Engineer: How does a binder grip a surface where oily side chains sit among acidic ones? That is the problem on Immunity protein 8 from Bacillaceae, and our binder is a nanobody, with both chains numbered sequentially.

Target sequence: MIIPKLYDLFILEEEWGKYEKDFKVTVEAFIGSNGKEEHEEVFTFYVVSPTYLDVVTAKSSVEVGRGLIIMKDFNIGVVETQITRLLPHCSGDTWEKVSMLLNRYGYGEYEKHPFL

Starting nanobody: QVQLVESGGGSVQAGGSLRLSCAASGRIDGLKLMAWFRQAPGKERENVAVIFIKYDYAYYAESVKGRFTISRDNAKNTVYLQMNSLKPEDTAVYYCAARVNRGKSITSPRDYDYWGQGTQVTVSS

This is the structural model for those sequences.
């Protein structure tokens, strides 16, 4: 049984509106098997505010919300904690199974992205 | 405390290849990221590629994905940028950069602590 572990979290990009309530922060999470020293796969998550979602859906009318971490005020420590709490729910017998479960919540580097 | 020295720049025709090198020296044990940025005349400095020191993992700007490869020689503390299928739009001064923290965007030049002096790459049509 592999229980995924968060090794590191990096901010890839930041988009901020006029006020700090409007943000989209793209993060990359280095995740691997508990008990190993190196990560197995990098997962992308999009940390967005409700204000950001209001702005985007005002233009598009609808968005499909995969890979979203929604929070009112951006805090990287809170993002790290939330991802860490998610990981036990993505356990499996192989890394391929763990990766498949994690892809429900973020975008894994080995998954073929539809918008490449 | 960290010195970065680029080399390998030059002129090449469209479709050609160049390999840039960036040697890091000084107090390098705290580095977390090394990156290549470029700046064309009249444009802002933009990220080309980032390599994660601990993970040997790479990020690429969309405009160079599939054409450029960033790599690292762990023994020499040297980062390379292999540039293939070069286009005139790739003409720029290329800068090596490094940082010790993880707190901000990996693509933002304002968040990199150390910079080389740059090497010119010119791609003629």

Analyst: It has to cover the hydrophobic groups while leaving the charges with partners or water. Here, target strands present F10, L12 and F30 alongside D8, E14 and E28, and a helix adds I76 and E80. All structures and outcomes here are computed, with binding judged from predicted interfaces rather than measured.

Engineer: Take Y to F at position 59, in the binder's CDR2, where the tyrosine rests against target L12.

Analyst: The change is predicted to be neutral, so the starting design remains the current lead. Phenylalanine still covers L12, suggesting the hydroxyl adds little.

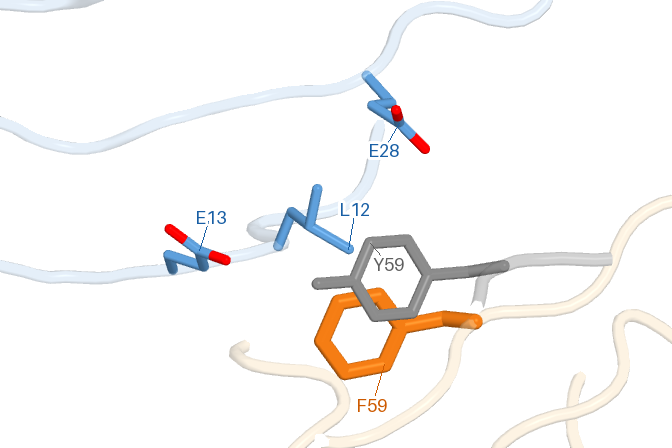
Y to F at position 59 near target L12, E13 and E28, with the old side chain gray, the new one orange and target residues blue. These views use one predicted model apiece and draw its polar contacts as dashes; the description keeps to bonds found in a majority of the models.

Engineer: What about Y to E at position 55? That tyrosine touches target Y7, D8, F30 and H39, and hydrogen bonds to D8.

Analyst: The mutant ranks worse and has no reliable docked position. Glutamate probably sacrifices ring packing while bringing negative charge toward D8.

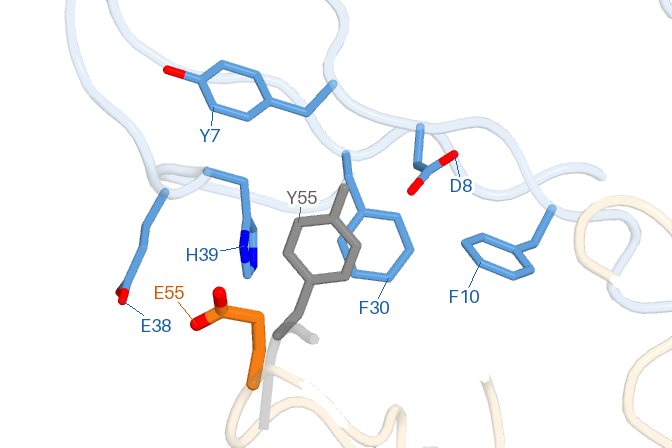
Y to E at position 55, overlaid on the earlier pose near target Y7, D8, F30 and H39.

Engineer: In CDR3, binder R99 makes no consistent target contact. What does R to I at position 99 do?

Analyst: It is predicted to be strongly beneficial and becomes the current lead. Isoleucine only grazes target F10, but binder K32 now lies against D8 and F10 and takes over the D8 salt bridge from binder R102. The benefit may be indirect, with the loss of a nearby positive charge letting K32 settle in.

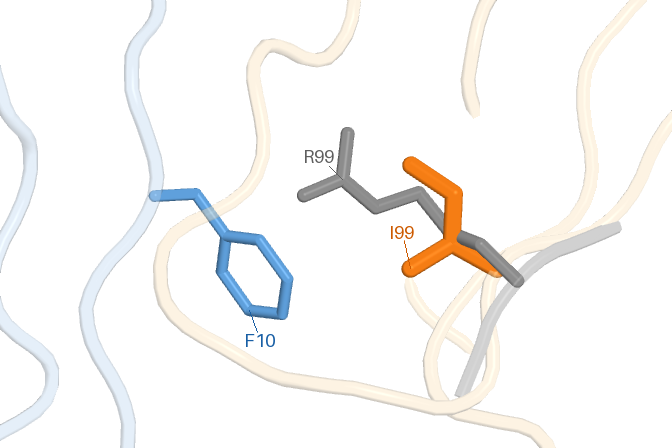
R to I at position 99 near target F10, with the old binder overlaid on the new pose.

Engineer: Consider K to Y at both positions 32 and 104. Binder K32 has those new contacts, and K104 forms a backbone hydrogen bond with target I11.

Analyst: That mutant ranks far worse. Y104 keeps the backbone bond, contacts I11 and I76, and hydrogen bonds to E80, but Y32 scarcely reaches D8. Losing the salt bridge may matter, though the pair cannot separate the causes.

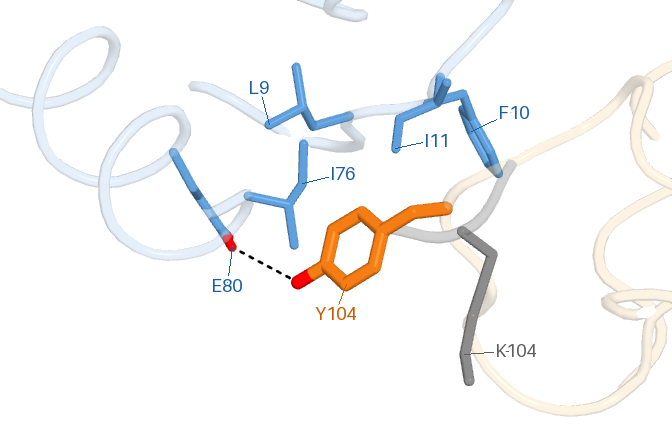
K to Y at position 104 near target I11, I76 and E80.

Engineer: And R to W at position 102 with G to I at position 103? The arginine touches target D8, bonds to Y7's backbone and pairs with E80, while the glycine bonds backbone to backbone with L9.

Analyst: Together they are predicted to be strongly deleterious, with no trustworthy pose. Removing E80's charged partner or crowding the loop could each be responsible.

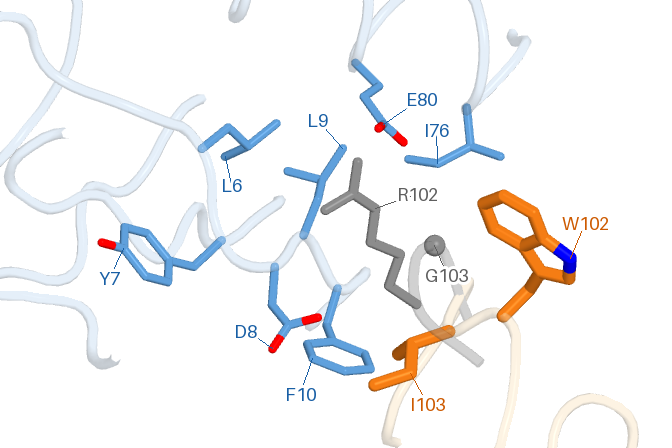
R to W at position 102 and G to I at position 103, overlaid on the earlier pose near target D8, L9 and E80.

Engineer: Binder F52 sits against target F10 and F30. How does F to Y at position 52 fare?

Analyst: It ranks about level and is not kept. Tyrosine holds both contacts and adds a hydrogen bond to E28, while binder Y57 loses its E28 contact, so the effects may cancel.

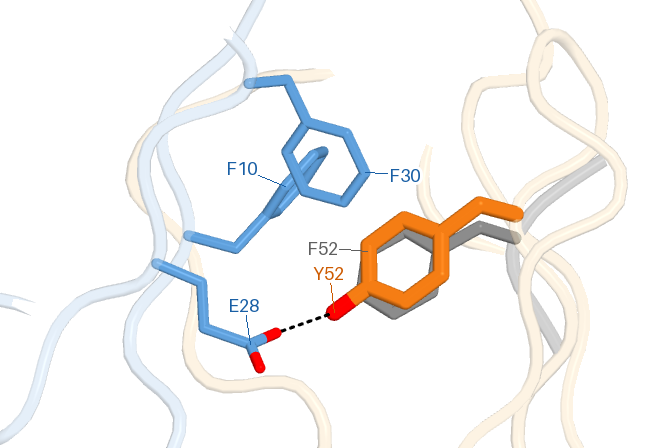
F to Y at position 52 near target F10, E28 and F30.

Engineer: And F to M at position 52, against those same two rings?

Analyst: This is predicted to be neutral too, leaving the current lead in place. Methionine reaches both, so hydrophobic reach seems to count for more than aromaticity.

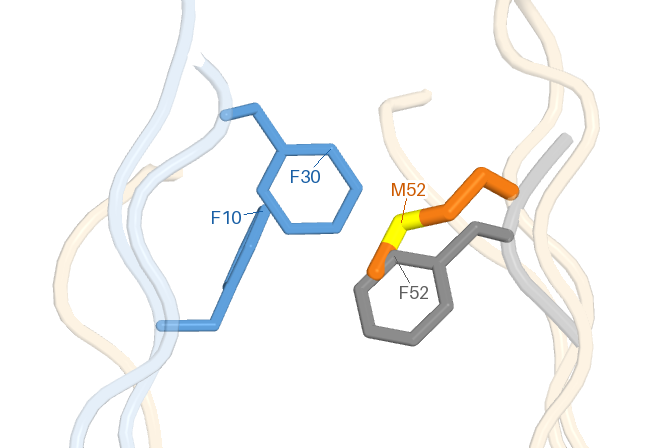
F to M at position 52 near target F10 and F30.

Engineer: Take K to A at position 104 with S to M at position 105. The lysine has its backbone bond to target I11, and the serine touches I11 and hydrogen bonds to E14.

Analyst: The pair ranks worse. Alanine retains the backbone bond, and methionine spreads across I11, L12 and E13 without bonding to E14. That lost bond or the lost positive charge could explain it.

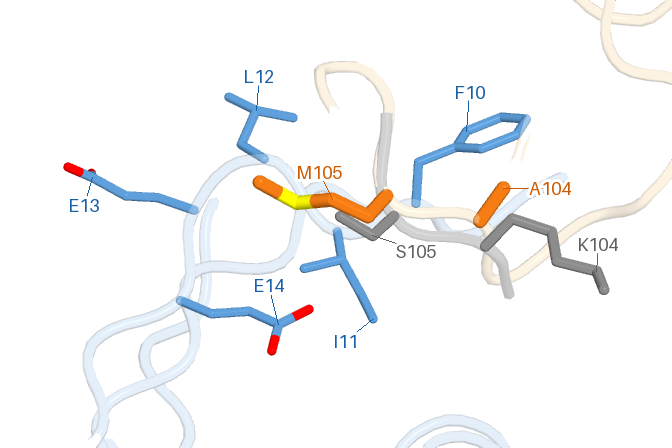
K to A at position 104 and S to M at position 105 near target I11, L12, E13 and E14.

Engineer: What of G to W at position 103, where the backbone bonds to target L9?

Analyst: The prediction is strongly deleterious. Tryptophan leans on the helix at I76, G77 and E80, but the L9 bond disappears and binder K32 stops packing against D8 and F10. The large ring may fit poorly between strand and helix.

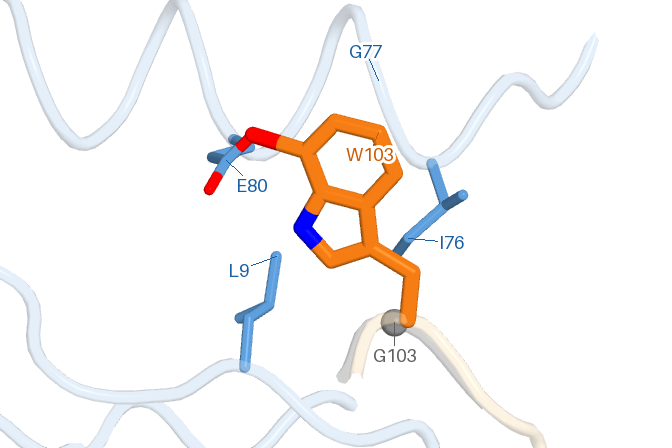
G to W at position 103 near target L9, I76, G77 and E80.

Engineer: How about S to Y at position 105, the serine that touches target I11 and bonds to E14?

Analyst: It ranks worse. Tyrosine lies along I11 through E14 but loses the hydrogen bond, and broader contact apparently does not compensate.

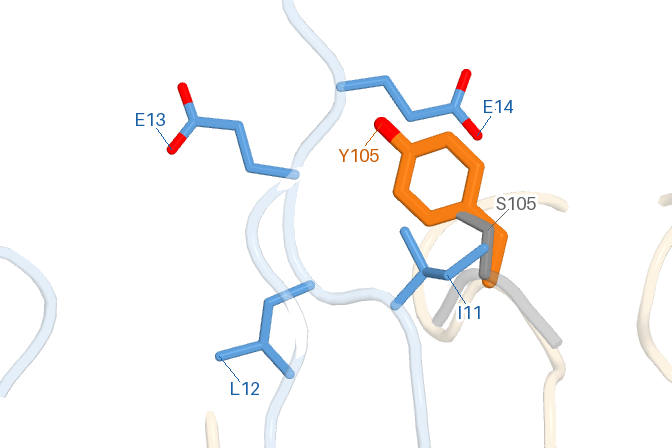
S to Y at position 105 near target I11, L12, E13 and E14.

Engineer: Suppose we combine G to L at position 103 with S to N at position 105, replacing the residues that bond to target L9 and E14.

Analyst: This mutant ranks far better and is now the current lead. Leucine gives up the backbone bond but nestles against L9, I76 and E80, while asparagine preserves the I11 contact and E14 bond. Binder T107 gains packing against L12, although K32 and L33 lose some. Leucine plausibly suits the space between strand and helix, but neither change is tested alone.

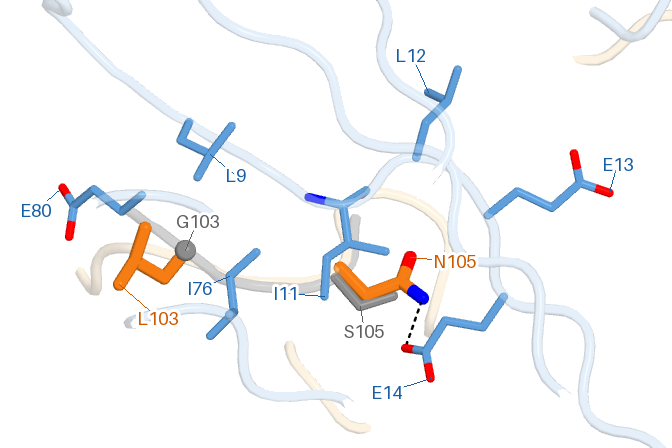
G to L at position 103 and S to N at position 105 near target L9, I11, E14, I76 and E80.

Engineer: What happens with F to V at position 52, where the ring still meets target F10 and F30?

Analyst: It is predicted to be strongly deleterious. Valine contacts only F10, and binder L103 comes away from L9 and I76. Unlike methionine or tyrosine, it seems too short to span both rings.

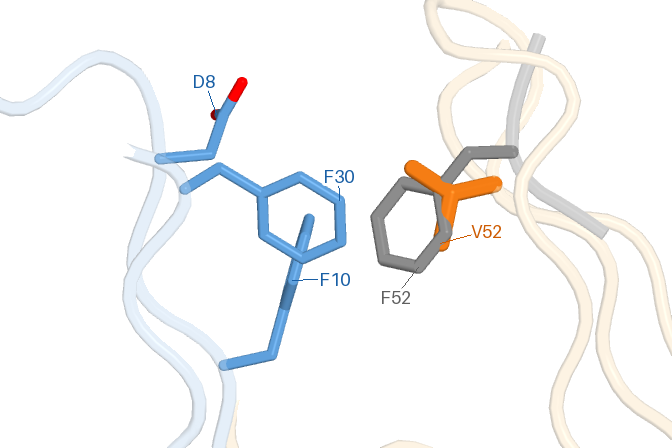
F to V at position 52 near target D8, F10 and F30.

Engineer: Binder Y55 now touches target D8 and F30. What about Y to R at position 55?

Analyst: Arginine ranks better, and this mutant takes over as the current lead. It lies against Y7, F30 and H39. No salt bridge appears in this model, so the likely explanation is a long side chain that packs well and carries positive charge into acidic surroundings.

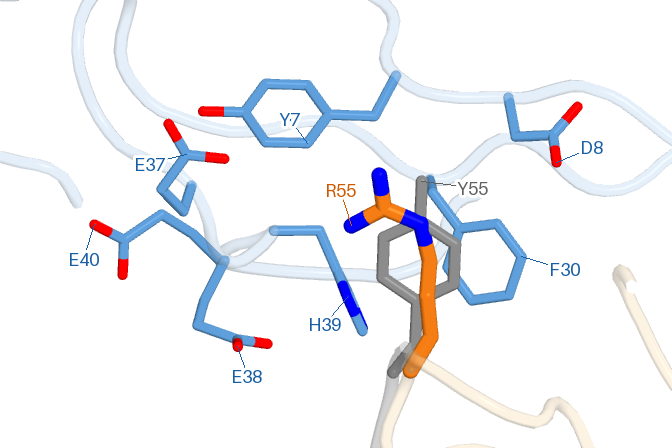
Y to R at position 55 near target Y7, D8, F30, E38 and H39.

Engineer: Consider Y to F at position 57. The tyrosine contacts target F10, F30 and V42 and hydrogen bonds to E28.

Analyst: The change is predicted to be deleterious. All three hydrophobic contacts survive, and binder R55 gains a salt bridge to D8, but the E28 bond is gone. This hydroxyl appears to matter.

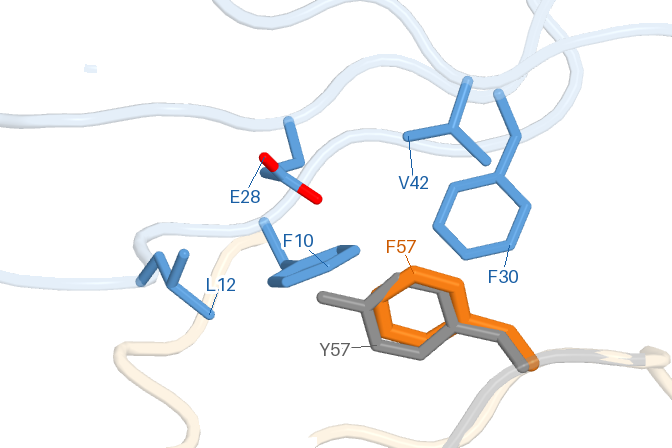
Y to F at position 57 near target F10, E28, F30 and V42.

Engineer: And K to Y at position 104 by itself, where the listed contact is the backbone bond to target I11?

Analyst: It ranks far worse. That bond persists and binder R55 gains salt bridges, but L103 shifts from L9 and I76 toward F10. Lysine may help through overall charge or loop shape, though its own contacts do not explain the drop.

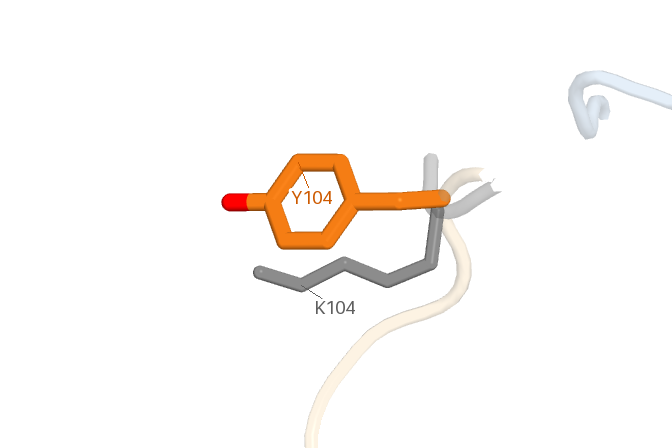
K to Y at position 104, with no target residue close enough to be drawn.

Engineer: Take R to Y at position 102 with N to F at position 105. The arginine pairs with target E80, and the asparagine touches I11 and bonds to E14.

Analyst: The combination is predicted to be strongly deleterious, and its placement on the target is uncertain. Two acids stand to lose their partners, and either loss could contribute.

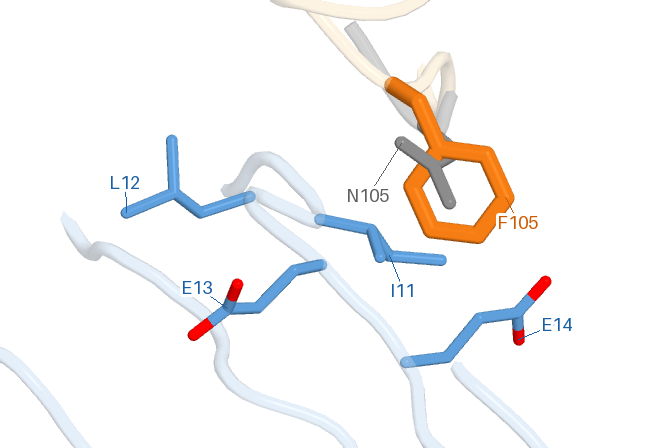
N to F at position 105 near target I11, L12, E13 and E14.

Engineer: What about L to E at position 103 with N to M at position 105? Leucine contacts target L9, I76 and E80, and asparagine holds I11 and E14.

Analyst: The mutant ranks far worse, and the binder shifts. Glutamate touches I76 and restores the L9 backbone bond but sits near E80, which probably repels it. Methionine covers I11 through E14 without the hydrogen bond, so both changes are suspect.

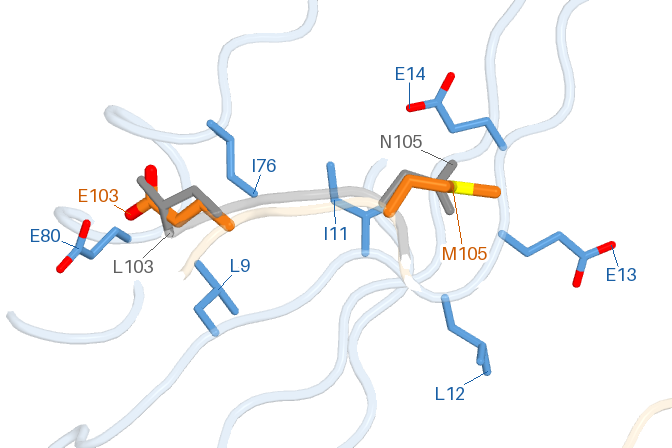
L to E at position 103 and N to M at position 105 near target L9, E14, I76 and E80.

Engineer: And Y to D at position 59, where the ring rests on target L12?

Analyst: A strongly deleterious result is predicted. Aspartate still touches L12 but brings negative charge close to E28, and binder Y57 loses contact with F10. Since phenylalanine is tolerated, repulsion and the missing ring are the likely costs.

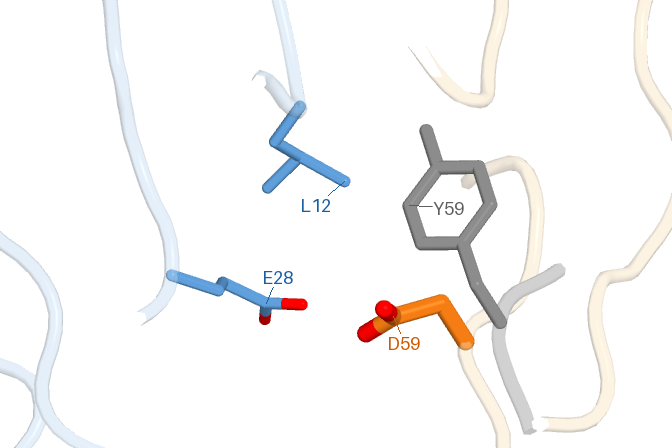
Y to D at position 59 near target L12 and E28.

Engineer: Which design comes out best overall?

Analyst: The current lead, carrying R55, I99, L103 and N105, ranks far better than the start and has a confidently predicted interface.

Final sequence: QVQLVESGGGSVQAGGSLRLSCAASGRIDGLKLMAWFRQAPGKERENVAVIFIKRDYAYYAESVKGRFTISRDNAKNTVYLQMNSLKPEDTAVYYCAAIVNRLKNITSPRDYDYWGQGTQVTVSS

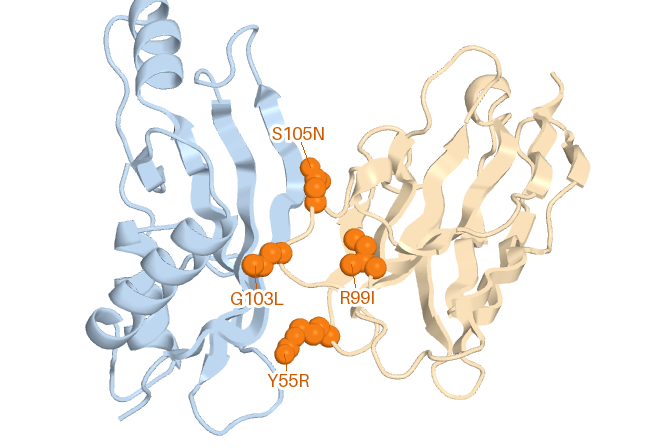
The whole final complex, with the target pale blue, the binder pale orange and side chains that differ from the start as orange spheres.

Engineer: So what does this target want from a binder?

Analyst: The predictions favor hydrophobic cover bordered by partners for its acids. On the binder, that means enough reach at 52 to span target F10 and F30, tyrosine at 57 to bond with E28, a ring at 59 over L12, and arginine at 55 against Y7, F30 and H39. In CDR3, they favor isoleucine over arginine at 99, lysine at 104, and leucine at 103 together with a small hydrogen bond donor at 105 for E14.

The best model also pairs binder K32, R102 and R110 with target D8, E80 and E14, respectively, while I106 and T107 hold the strand at F10 through L12, though none of these is changed alone. The predictions disfavor acids at 55, 59 and probably 103, a short side chain at 52, and bulky rings at 103 through 105.